A protein surface that sets charged side chains beside an exposed stretch of sheet poses a mixed chemical problem: a binder has to cover nonpolar patches while accommodating polar groups that would otherwise be surrounded by water. The target here, a HicA family toxin from a Chloroflexota type II toxin-antitoxin system, presented such a site. All the structures and binding changes described are a computational model's predictions, not laboratory observations.

Target sequence: MSKKPEKTFALIFEKPDRNDIDWDDFITLLIYLGASIRQQGGSAHGIKLRNEYAVFHKPHPGHTLYQADLKRIRRFFTNAAIKKVEK

Starting 90-residue minibinder: GHKKKIIILTIIIKIVRYLQQIFFSLLEMVSEEIKKEKKKGHHGKKSKKKKKKKKRKKIIEYIIEFLDYLLTQLEDALDELEEEEKKEQQ

Here is the predicted structure of the unmutated complex.
């Protein structure tokens, strides 16, 4: 069972940057928020949320978000006007 | 200050985002066309056309990844300029 979306969102914005946020929990959060997700060639996933678009790569090896991607993920959510995730 | 650079970079970022939106839409269209051809089950005559569409799909995916890389670089640069502008206004 994946983490609740509001928890995953909080972890993504937590400081210092976490290295233990699960990719599947991130995907669950995106689906909860109404995102369209398309797996592109290889590990790449094209994501549309509201009027924002981004590409994120599923981790390989491993299953947690790259710390280097957290800034981009936060920017993506901010640009999509996602300020809070409610249950 | 950096205000002119921030304005110009913001416009550039919007243009590149618009291009990425166009290529995401093209990817959706080509992906749907490939799906429809699978359901028809045509072999032989249509094989060359389907192979060409799959190649085009891969090119579009590559372009989307390039534009995403470019946007990341541009947005990081904008963040740096905005931070520098804030320090100058203290």
């Amino acid at each position: 069972m994946s983490k609740k979306p509001e928890k995953t969102f909080a972890l993504i914005f937590e400081k210092p940057d976490r290295n233990d946020i699960d990719w599947d929990d991130f995907i669950t959060l995106l689906i909860y928020l109404g995102a369209s997700i398309r797996q592109q060639g290889g590990s790449a996933h094209g994501i549309k949320l509201r009027n924002e678009y981004a590409v994120f790569h599923k981790p390989h090896p491993g299953h947690t978000l790259y710390q280097a991607d957290l800034k981009r993920i936060r920017r993506f959510f901010t640009n999509a006007a996602i300020k809070k995730v409610e249950k | 200050g950096h205000k002119k650079k921030i304005i110009i970079l913001t416009i550039i970022i919007k243009i590149v985002r618009y291009l990425q939106q166009i290529f995401f839409s093209l990817l959706e269209m080509v992906s749907e066309e490939i799906k429809k051809e699978k359901k028809k089950g045509h072999h032989g005559k249509k094989s060359k056309k389907k192979k060409k569409k799959k190649k085009r799909k891969k090119i579009i995916e590559y372009i989307i990844e390039f534009l995403d890389y470019l946007l990341t670089q541009l947005e990081d640069a904008l963040d740096e300029l905005e931070e520098e502008e804030k320090k100058e206004q203290q």

The binder met the target with two helices. On helix 1, Q21 and F24 rested against target Y53, while L27 and S31 reached target R38. On helix 2, E61 lay against target Q40, and D68 formed a hydrogen bond to the backbone of target V55 and a salt bridge with target R72. Further along, binder T72 also met target R72, and binder E75, D76 and D79 faced K71 and R75 on a target helix. Each step made one or more swaps in the parent sequence, meaning the best design up to that point.

Step 1 was R17D/Q21N, predicted to be a large regression from the parent sequence. Binder R17 had grazed target E52 and N79, and binder Q21 had hydrogen-bonded to the backbone of target N51. The variant could not be placed reliably on the target. An aspartate might have repelled target E52, and the shorter asparagine might have fallen short of its partners, but the two effects were not separated.

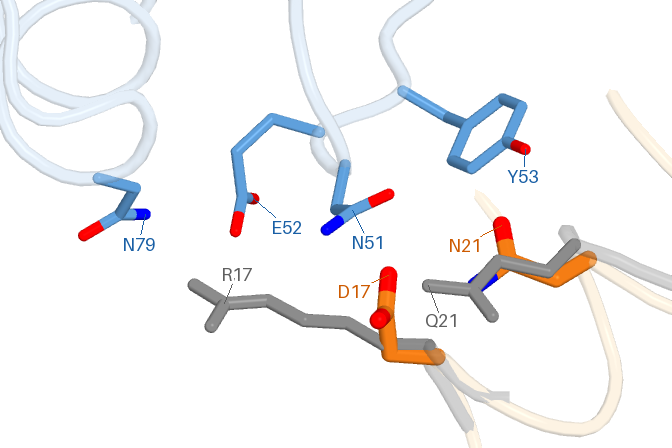
R17D/Q21N laid onto the parent's pose near target N51, E52, Y53 and N79, with old side chains gray, new ones orange and target residues blue. These views use one predicted model apiece and draw its polar contacts as dashes; a bond that most other predictions lack is treated as absent in the text.

In step 2, the D76S variant was predicted to bind worse. On helix 2, D76 had formed salt bridges with both K71 and R75 of the target, and with serine there was no trustworthy pose to inspect. A short, neutral side chain presumably could not replace a carboxylate between two positive charges.

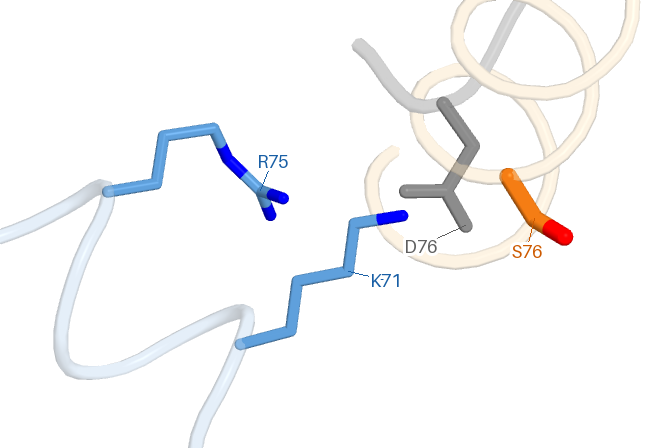
D76S beside target K71 and R75.

Step 3 tried R17K: a computed improvement. Where arginine had only brushed target E52, lysine formed a salt bridge with it. Elsewhere, binder E75 gained a hydrogen bond to target N79, while binder T72 lost one to target R72. Since the swap preserved the charge, the benefit may have come from geometry, with lysine's compact amino group meeting the acid more easily. R17K entered the parent sequence.

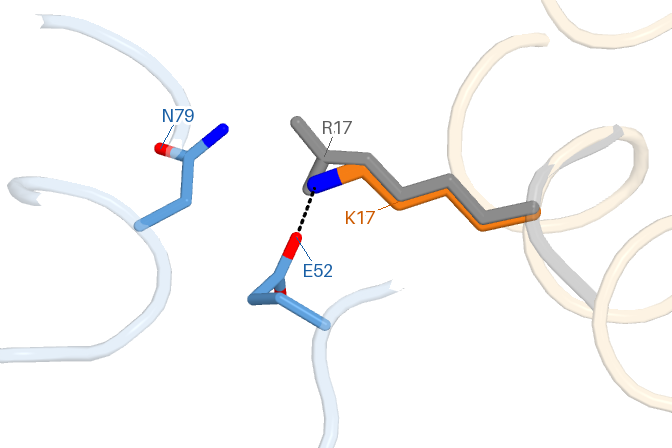
R17K with target E52 and N79.

For D79F, in step 4, binding was expected to be weaker than the parent's. Binder D79, a helical turn beyond D76, had paired with the same target residues, K71 and R75. Phenylalanine kept only a glancing contact with that lysine. The ring apparently found too little packing to repay the loss of two salt bridges.

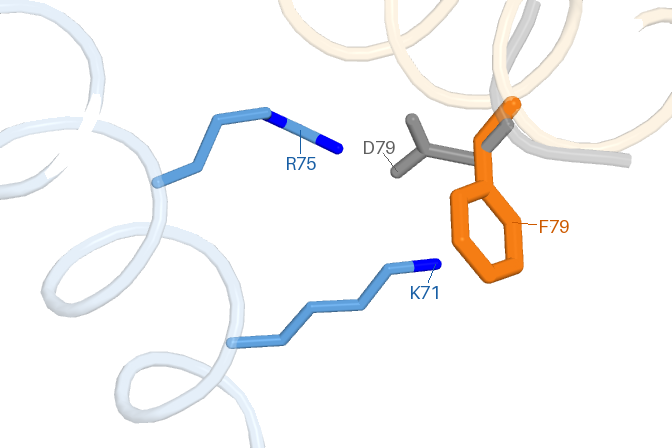
D79F with target K71 and R75.

With D76W, in step 5, modelled binding came out far weaker. The swap removed the charge that had paired with target K71 and R75, and no dependable pose emerged. Both a small and a large neutral residue had now fared poorly here, which suggested that the charge itself mattered. Tryptophan's bulk may have added a further penalty.

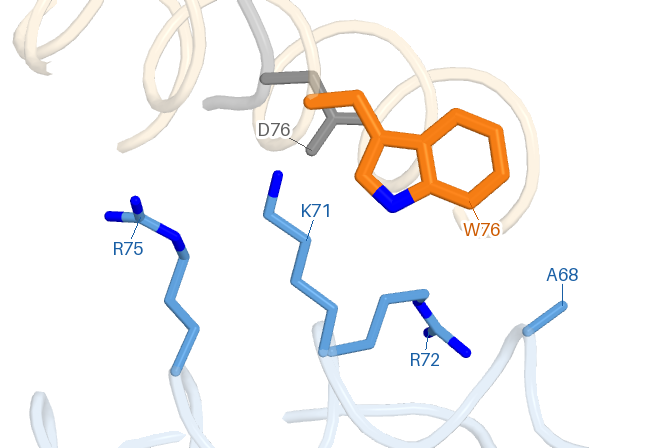
D76W among target A68, K71, R72 and R75.

Step 6 was Q21K/L27A, predicted to be a large improvement on the parent sequence. Binder K21 lay against target Y53, as the glutamine had. Binder L27 had pressed on target R38 and Q40, whereas alanine scarcely reached the arginine. Meanwhile, binder E61 gained a salt bridge with target R38, and binder F24 extended its packing to target I47. Trimming the leucine may have let the arginine find an acidic partner and helix 1 settle against the sheet, although neither swap was tested alone. Both were carried forward with R17K.

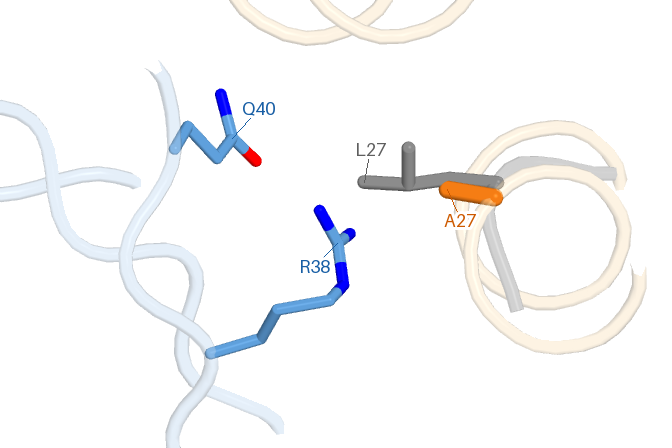
L27A with target R38 and Q40.

In step 7, the T72V/D79F variant was predicted to bind far worse. In the current parent, binder T72 again hydrogen-bonded to target R72. Valine, similar in shape but lacking the hydroxyl, kept only the packing. Binder position 79 lost its salt bridges, and binder E75 lost its hydrogen bond to target N79. The drop exceeded that for D79F alone, hinting that the hydroxyl helped, though the two steps had different parents.

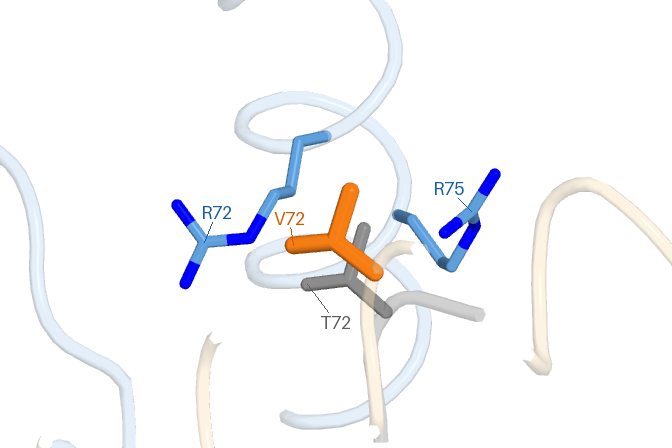
T72V with target R72 and R75.

Step 8 tried Q89N: by prediction, a wash. This position sat at the far end of binder helix 2, where neither amide made lasting contact with the target. Shortening the side chain presumably changed nothing at the interface, and the parent sequence stood.

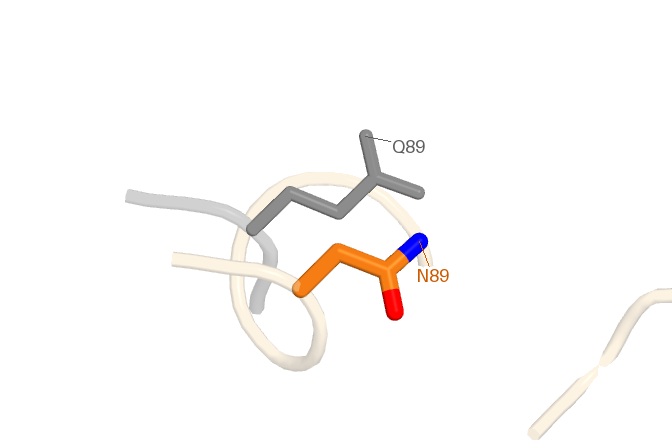
Q89N, with no target residue near enough to draw.

For K21G/K86E, in step 9, binding was expected to be on par with the parent's. Glycine gave up most of the contact with target Y53, but neighboring binder Q20 now leaned on that ring, perhaps compensating. Binder position 86, on helix 2, had no steady partner with either charge. Neither swap was kept.

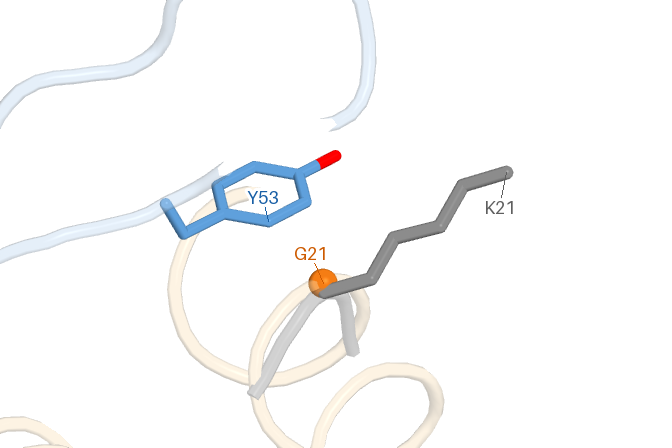
K21G beside target Y53.

With K21G alone, in step 10, modelled binding came out about equal to the parent's. Binder Q20 again took up the packing on target Y53, and binder K57 came near the like-charged target R38 without an evident net cost. The lysine at binder position 21 thus seemed dispensable, which pointed indirectly to L27A as the more useful half of step 6.

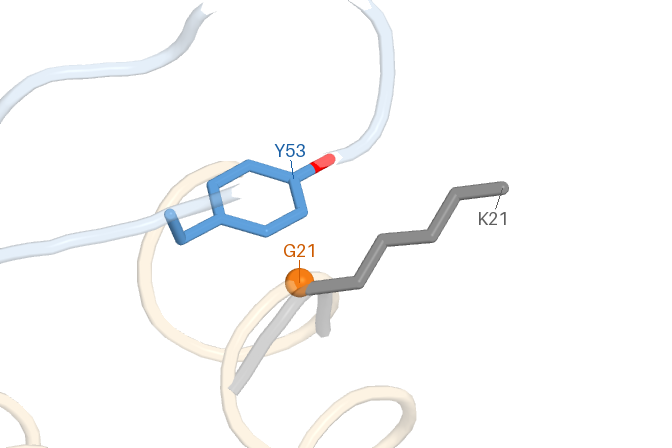
The single swap K21G with target Y53.

Step 11 was S25D, a predicted regression from the parent sequence. On helix 1, S25 had made no stable contact, while aspartate lightly touched target K48 and Y53, and binder Q20 settled against that tyrosine. These contacts did not explain the loss. One possibility is that a charge approached the interface without gaining a salt bridge in return.

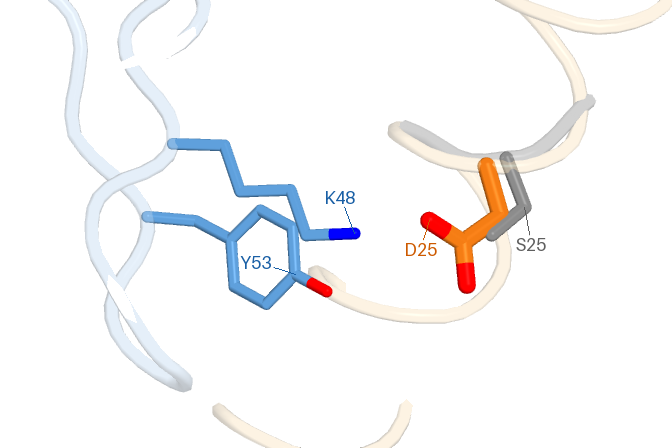
S25D with target K48 and Y53.

In step 12, the S25D/D79F variant was predicted to bind worse. Binder D25 again skimmed target K48 and Y53, and the phenylalanine replaced salt bridges to target K71 and R75 with one faint contact. Each swap had been unfavorable separately, and there was no sign that either rescued the other.

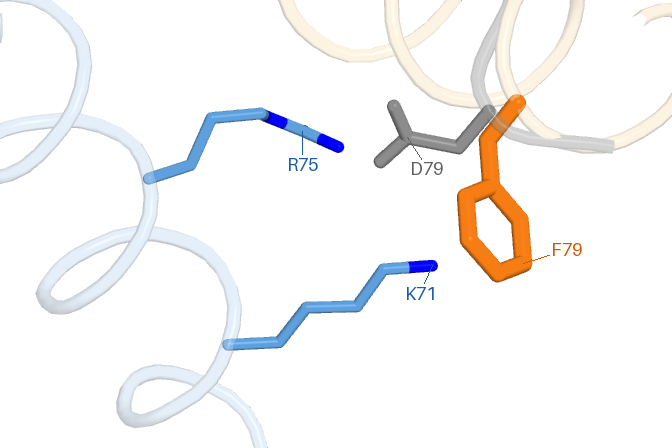
D79F, from S25D/D79F, with target K71 and R75.

Step 13 tried Q20F/D79F: a severe computed impairment. Binder Q20 had only grazed target Y53, whereas F20 spread across target Y53, A54 and V55. Binder F79 held no steady contact, and a salt bridge in the parent between binder E28 and target R38 disappeared. Because D79F was already a liability, this pair alone could not reveal what the new packing was worth.

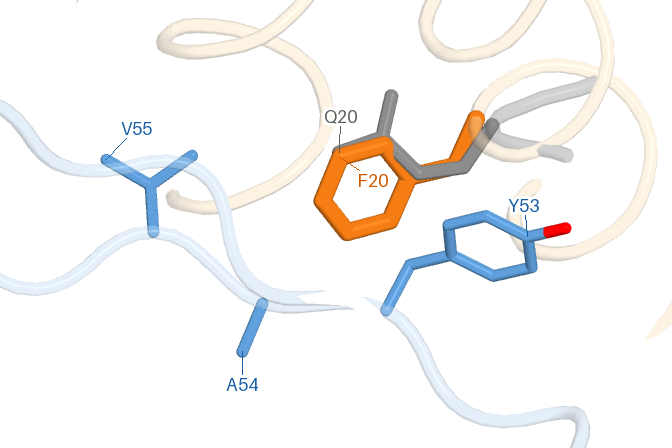
Q20F, from Q20F/D79F, with target Y53, A54 and V55.

For Q20F alone, in step 14, binding was expected to be far weaker than the parent's. The ring covered the same three target residues, but binder D68 lost its hydrogen bond to the backbone of target V55. This swap was therefore damaging by itself, possibly because its bulk disturbed how helix 2 met the strand. Added nonpolar contact can be a poor trade when it displaces a well-placed polar bond.

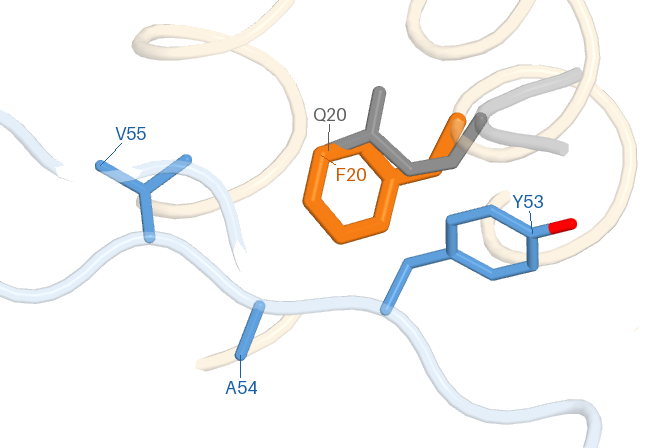
The single swap Q20F with target Y53, A54 and V55.

With K21E/F24E, in step 15, modelled binding came out far weaker. Binder F24 had covered target G46, I47 and Y53, with binder K21 also on the tyrosine, and the variant had no reliable pose. A glycine in a strand leaves room for a ring to lie close to the backbone, a setting poorly suited to a water-loving glutamate. Since binder position 21 had tolerated glycine, F24E was the likelier cause, although an acid at 21 could also have hurt.

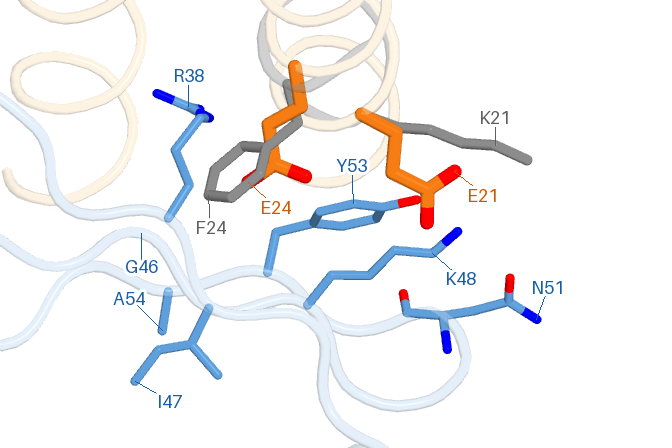
K21E/F24E laid onto the parent's pose, with target residues including G46, I47 and Y53.

Step 16 was K3E/E61D, with essentially no predicted change from the parent sequence. Binder position 3 made no lasting contact either way. At binder position 61, aspartate preserved both the salt bridge to target R38 and the packing against target Q40, so either acid seemed to serve. That arginine lost its bridge to binder E28 and had binder K57 nearby, with little apparent net effect. Neither swap was kept.

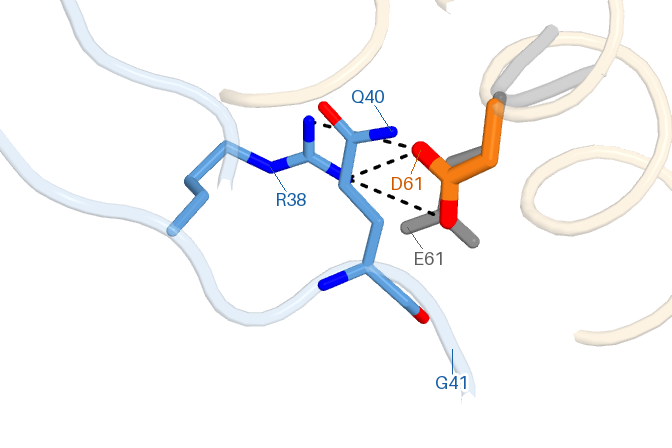
E61D with target R38, Q40 and G41.

The best design overall was the one from step 6, carrying R17K/Q21K/L27A, and it was predicted to bind far better than the starting design, with a confidently modelled interface.

Final sequence: GHKKKIIILTIIIKIVKYLQKIFFSLAEMVSEEIKKEKKKGHHGKKSKKKKKKKKRKKIIEYIIEFLDYLLTQLEDALDELEEEEKKEQQ

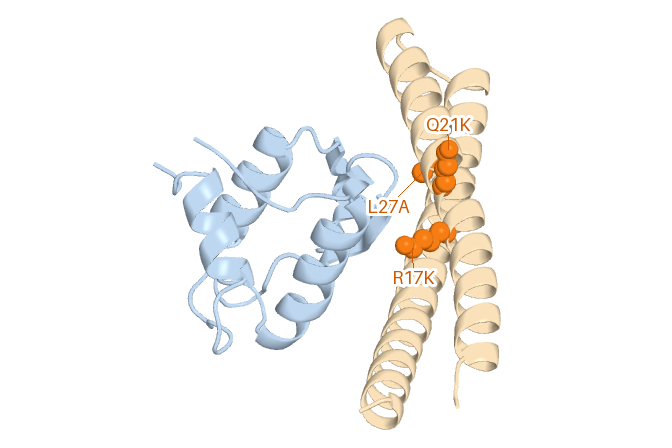
The whole final complex, with the target pale blue, the binder pale orange and the R17K/Q21K/L27A side chains as orange spheres.

Taken together, the predictions favored a binder whose helix 2 presented a row of acids to the target's basic residues. The clearest cases were binder D76 and D79, both paired with target K71 and R75. Binder position 61 accepted either acid opposite target R38. Binder D68 and the hydroxyl of T72 engaged target R72, with the aspartate also holding the backbone of target V55, and binder E75 met target R75 and N79, though none of these three was swapped alone.

On binder helix 1, the predictions favored lysine at 17 for target E52 and, on the evidence of paired swaps, an aromatic ring at 24 over target G46, I47 and Y53, plus a small residue at 27 beside target R38. Binder position 21 tolerated losing its side chain, and positions 3, 86 and 89 appeared indifferent to the swaps tried. The changes to avoid in the binder were neutral replacements for the acids at 76 and 79, a bulky ring at 20, an acid at 25 and, less certainly, acids at 17 or 24.